# A nanobody against a bacterial BRCT domain, side chain by side chain

A tyrosine sits on a helix near the end of our target, a BRCT domain-containing protein from Bacteroides faecis. Its ring offers a broad face for packing, and its hydroxyl can form hydrogen bonds. The rest of the site mixes leucines and a valine with polar and charged residues.

Target sequence: MLEGKCKGWSICMSGFRDSNLEEVITSEGGKIVSGVSKKTTHLVVKDKSANSSKISKAKLLGIPILSIEEFYGILNN

Starting nanobody: EVQLVESGGGLVQAGESLRLSCAASGSISGIIKMGWYRQPPGKQREGVAAIAVTGTTRYAESVKGRFAISKANAKNTVYLQMNSLRPEDTAVYYCKVAKIGDSYWGQGTQVTVSS

The predicted pose of the binder on its target:
């Protein structure tokens, strides 16, 4: 079964927006979401040490928090 | 900064093939997509084909089945194989490289397809 690498992923971004990355995510079957919820599968952040409500909510809900470099590594694997 | 070197353009007759190359150098870590755009005479630049860091390829409907994009990761080079060329494929072809936050364009290579 050949599906996009991001199939089933719902990605929220914090501290940045990037149309190039969004295009790759959506072309790979993923979704871009504007907030963190139980449906969110990954929170990608510019700065993991930032004091943001998205990071706090991701920690509360157990949502993986990835730096931009870490997320790139997942795509490139 | 990423430097792009395009090659392989030229004049061919309809039905023939060309292969374009685009070699990327410089700050090449973090590239998430490479691709080809073209600008036909008197028209706006349009997307032709792209290959993502994941290996996934996408094509404009007008070239699907005739053009193939591929990459040689060891050389940071992307190729566009253009088969069954038509006069309407005449354009300047540009390589584009996308990183998070930045995009880079090549200088363009002319492809002219005569009938």
């Amino acid at each position: 079964m050949l599906e996009g690498k991001c199939k089933g992923w719902s990605i929220c971004m914090s501290g940045f927006r990037d149309s190039n990355l969004e295009e790759v995510i959506t072309s790979e079957g993923g979704k871009i979401v504007s907030g963190v919820s139980k449906k969110t599968t990954h929170l990608v952040v510019k700065d993991k040490s930032a004091n943001s409500s998205k990071i706090s909510k991701a920690k509360l809900l157990g949502i993986p928090i990835l730096s931009i470099e870490e997320f790139y590594g997942i795509l490139n694997n | 900064e990423v430097q792009l070197v395009e090659s392989g353009g030229g004049l061919v007759q309809a039905g023939e093939s060309l292969r374009l190359s685009c070699a990327a150098s410089g700050s090449i870590s973090g590239i998430i997509k490479m691709g080809w755009y073209r600008q036909p005479p008197g028209k706006q630049r349009e997307g032709v084909a792209a290959i993502a860091v994941t290996g996934t390829t996408r094509y404009a409907e007008s070239v699907k089945g005739r053009f193939a994009i591929s990459k040689a990761n060891a050389k940071n080079t992307v190729y566009l194989q253009m088969n069954s060329l038509r006069p309407e494929d005449t354009a300047v072809y540009y390589c584009k490289v996308a990183k998070i936050g930045d995009s880079y364009w090549g200088q363009g290579t002319q492809v002219t397809v005569s009938s």

All structures and binding effects here are computed, not measured. Each variant is made from the best design so far, called the parent, and compared with it. Numbering runs sequentially along each chain rather than by an antibody scheme.

In the starting model, the nanobody's CDR1 loop meets that tyrosine, target Y72. CDR2 lies by target E28 and L75, while CDR3 runs past target D18 and N20.

## Across the three loops

We begin with I31→N in CDR1, where the isoleucine hydrogen bonds to target Y72 through its backbone. The mutation is predicted to destabilize the complex and is dropped. Asparagine keeps the same backbone bond, so the contacts do not explain the loss.

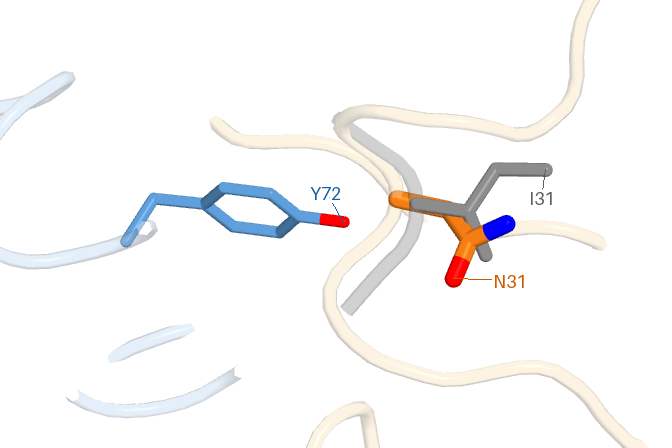
I31→N beside target Y72, with the old side chain in gray, the new one in orange and the target in blue. Here and below, any dashes link polar atoms that lie close in one sampled model; the discussion ignores those that don't recur across predictions.

In CDR2, A52→L replaces an alanine that only grazes target V24 and E28. Predicted affinity rises, and this variant becomes the parent. The leucine rests against target E28, although binder T56 stops packing there. A larger nonpolar side chain probably fills space that alanine leaves open; even glutamate has a hydrocarbon stem to lean on.

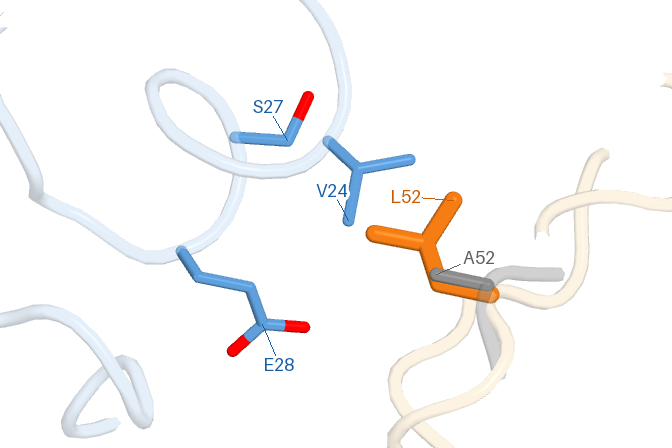
A52→L with target V24, S27 and E28.

G101→R puts a long, positive side chain on a CDR3 glycine whose backbone bonds to target D18. The variant is expected to be a much weaker binder, so glycine stays. The backbone bond survives and binder K33 gains packing on target E23, but the arginine ends up near target K46. Repulsion between these positive charges is a likely cause.

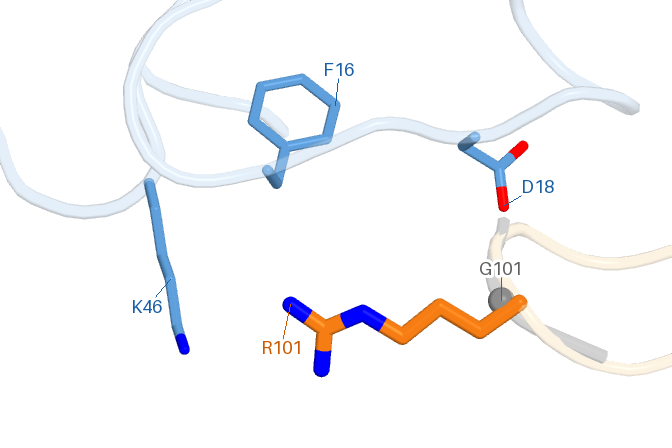
G101→R with target F16, D18 and K46.

Back in CDR1, G30→D adds an acid where glycine makes only glancing contact with target Y72. Predicted affinity holds about level, and the parent is retained. The aspartate also scarcely reaches the tyrosine, and a new backbone hydrogen bond from binder S29 to target Y72 brings no evident benefit.

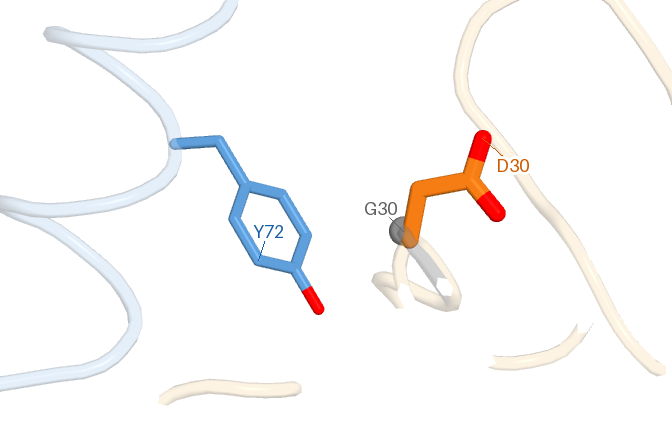
G30→D beside target Y72.

I100→G removes a CDR3 side chain that nestles against target D18, L21 and I68. This is expected to hurt badly, and it is discarded. Glycine merely brushes target D18 and Y72. Elsewhere, binder I31 and V53 lose their contacts with target Y72, and binder K99 loses its backbone bond to target N20. The isoleucine seems both to cover a hydrophobic patch and to steady the surrounding interface.

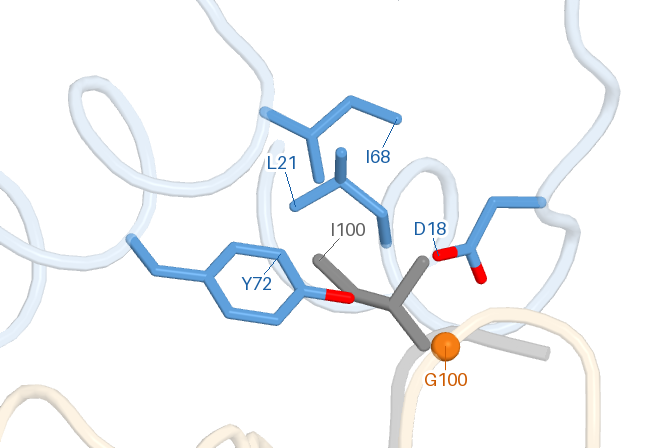
I100→G with target D18, L21, I68 and Y72.

## Against the target's helices

L52→K swaps the leucine lying against target E28 for a residue that complements the glutamate's charge. Predicted affinity falls, so leucine remains. Lysine does form a salt bridge with target E28, keeps the packing and adds a hydrogen bond to target S27. These gains may not repay the cost of pulling water away from a charged group.

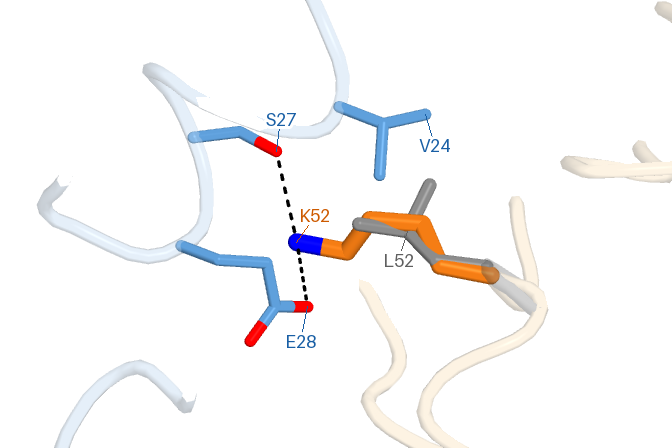
L52→K with target V24, S27 and E28.

I32→W enlarges a CDR1 residue tucked among target N20, L21, V24 and Y72. The mutation is predicted to destabilize the complex severely and is not kept. The variant cannot be placed reliably on the target, so its contacts are unknown. Plausibly, the double ring is too large for the space that isoleucine occupies.

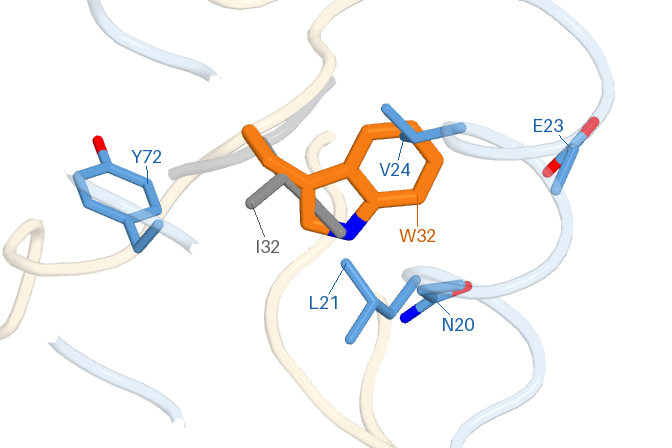
I32→W, overlaid on the parent's pose, with target N20, L21, E23, V24 and Y72.

G30→L returns to the glycine at the fringe of target Y72. The variant is expected to be a stronger binder and takes over as parent, carrying L52 with it. Leucine packs against the tyrosine, which neither glycine nor aspartate manages. Added nonpolar contact with the aromatic side chain is the likely benefit.

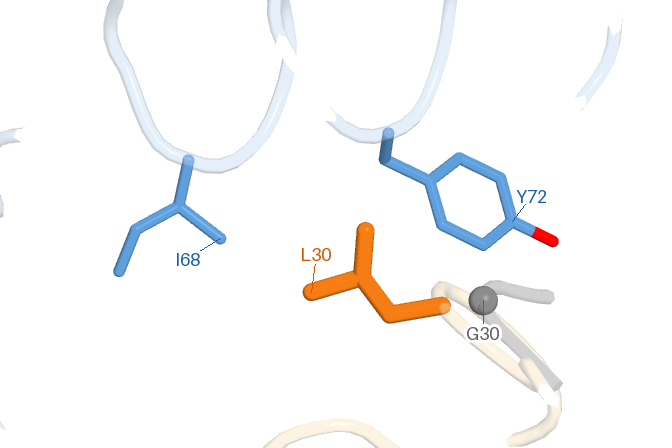
G30→L with target I68 and Y72.

I32→L trades the isoleucine among target N20, L21, V24 and Y72 for its isomer. The swap is expected to make little difference, and isoleucine stays. Leucine reaches the same residues, though binder I100 loses its packing on target L21. This spot appears to accept different branching when size and hydrophobicity are preserved.

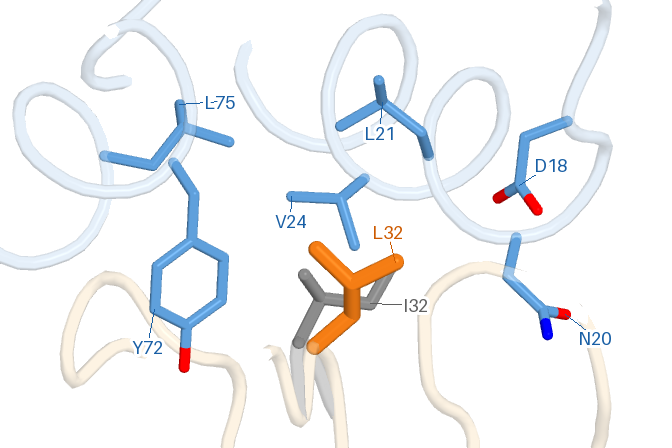
I32→L among target N20, L21, V24 and Y72.

## CDR3 at target N20, CDR2 at target L75

D102→A removes the charge from a CDR3 residue whose backbone bonds to target N20. Predicted affinity barely moves, leaving the parent in place. Alanine makes the same bond, which suggests that the carboxylate contributes little.

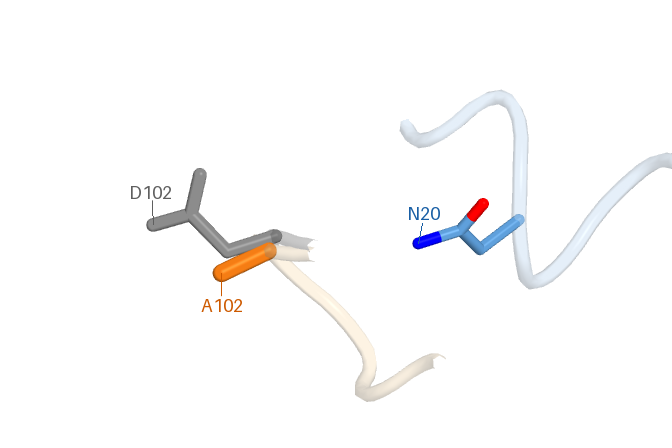
D102→A beside target N20.

V53→Y introduces an aromatic ring where a compact CDR2 valine touches target Y72, L75 and N76. Predicted affinity falls sharply, and valine is retained. The new tyrosine hydrogen bonds to the backbone of target L75 and still rests on N76, but no longer packs against Y72 or L75.

Other contacts shift too. Binder R58 trades a bond to the backbone of target S27 for a salt bridge with target E23, and binder L30 and I100 gain contacts with target Y72. Meanwhile, binder T54 loses its packing on target L75, and binder D102 its bond to target N20. The ring probably cannot fit where valine does, forcing a less favorable arrangement.

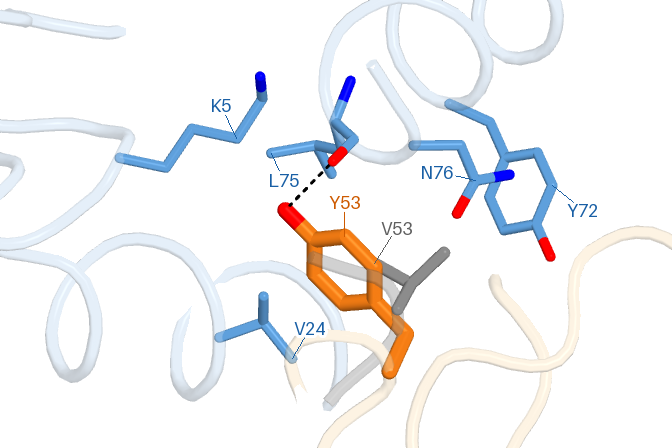
V53→Y with target K5, V24, Y72, L75 and N76.

D102→G takes away the aspartate's whole side chain at the backbone contact with target N20. This is predicted neither to stabilize nor to destabilize the complex appreciably, so the parent stands. The bond persists, as it does with alanine, again suggesting that the main chain does the work here.

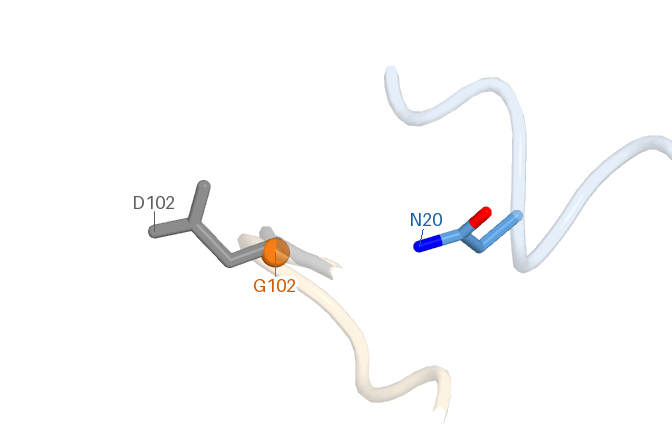
D102→G beside target N20.

## CDR2 around target E28

T54→E replaces a threonine that hydrogen bonds to target E28 and packs against target K5, E28 and L75. The mutation is expected to hurt considerably and is set aside. The glutamate still touches target E28, but the hydrogen bond and other packing disappear, as does the bond from binder D102 to target N20. Placing two negative charges together probably compounds those losses.

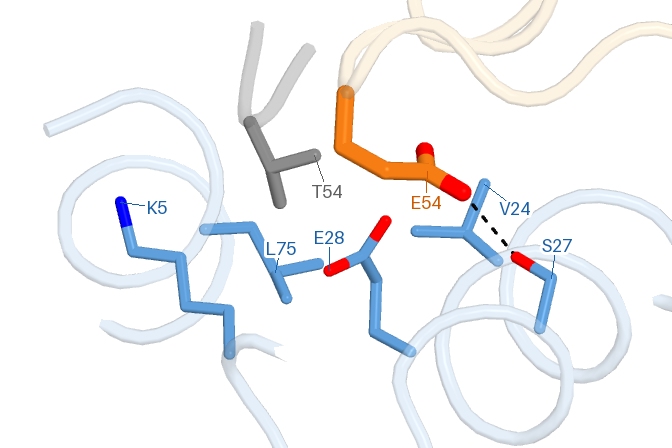
T54→E with target K5, V24, S27, E28 and L75.

T54→P exchanges that same threonine, the hydrogen bond partner of target E28, for a rigid, uncharged residue. The result is expected to be a weaker binder, so threonine stays. Proline packs against target K5 and E28, but misses L75 and cannot donate a hydrogen bond. Binder L52 also loses its packing on target E28, while binder I100 gains some on target Y72. The missing hydrogen bond is a plausible cost common to both replacements.

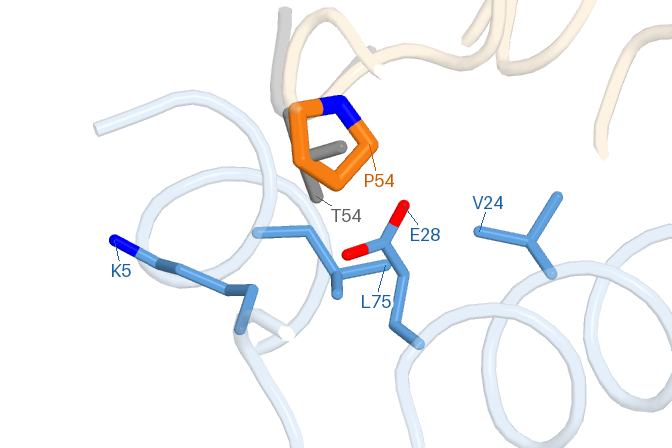
T54→P with target K5, V24, E28 and L75.

L52→V shortens the leucine that leans on target E28. Predicted affinity is essentially unchanged, and leucine is kept. Valine packs against target V24 instead. Taken with alanine and lysine, this suggests that the position suits a nonpolar side chain large enough to reach either neighbor.

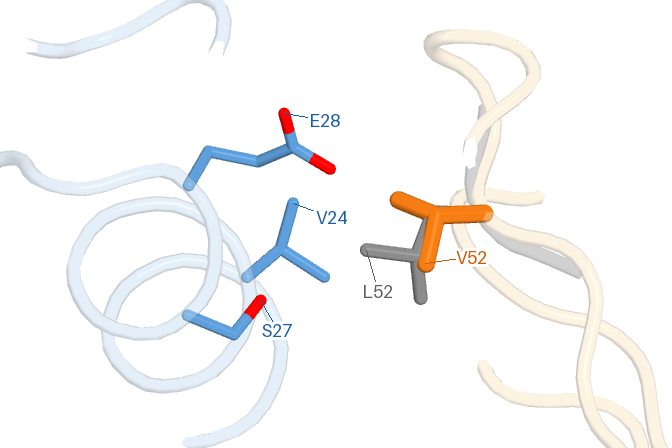
L52→V with target V24, S27 and E28.

## CDR3 beside target L21 and I68

I100→Y puts a ring in place of the isoleucine contacting target D18, L21 and I68. It is predicted to destabilize the complex, so the parent remains. Tyrosine keeps target D18 and I68 and reaches F16, but gives up L21. It costs less than glycine, perhaps because it still covers part of the patch while matching its shape less well than isoleucine.

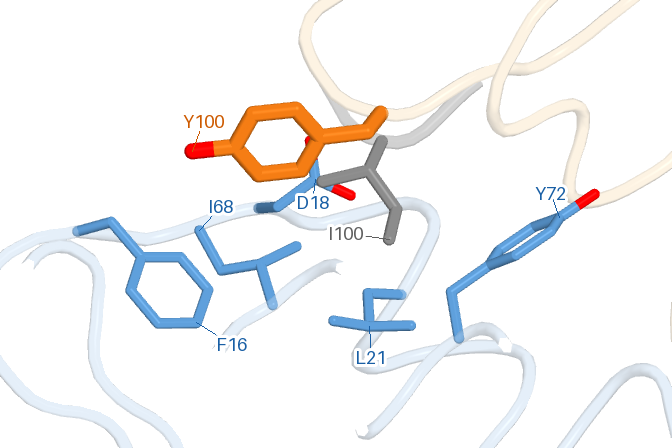
I100→Y with target F16, D18, L21, I68 and Y72.

## The whole interface

The best design carries G30→L and A52→L, and it is expected to be a much stronger binder than the starting nanobody.

Final sequence: EVQLVESGGGLVQAGESLRLSCAASGSISLIIKMGWYRQPPGKQREGVAAILVTGTTRYAESVKGRFAISKANAKNTVYLQMNSLRPEDTAVYYCKVAKIGDSYWGQGTQVTVSS

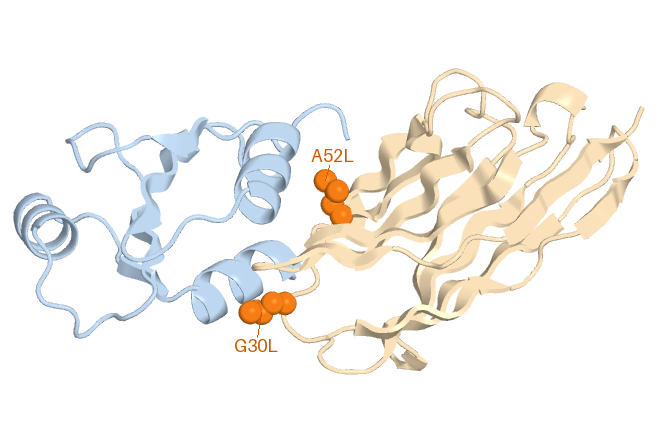
The final complex, with the target in pale blue, the binder in pale orange and the side chains from G30→L and A52→L as orange spheres.

The predictions favor medium-sized aliphatic side chains against this target's helices. On the binder, that means leucine at 30 against target Y72, isoleucine or leucine at 32, leucine or valine at 52, valine at 53, and isoleucine at 100 over target L21 and I68. Isoleucine is also preferred to asparagine at 31, for no clear structural reason.

For polar contacts, they favor binder T54 as a hydrogen bond partner for target E28, and glycine at 101, whose backbone bonds to target D18. Binder position 102 meets target N20 through its backbone and accepts aspartate, alanine or glycine.

They argue against large aromatic rings at binder positions 32, 53 and 100, removing the side chain at 100, proline at 54, and lysine at 52 despite its salt bridge. They also strongly disfavor putting a negative charge beside target E28 or a positive one beside target K46.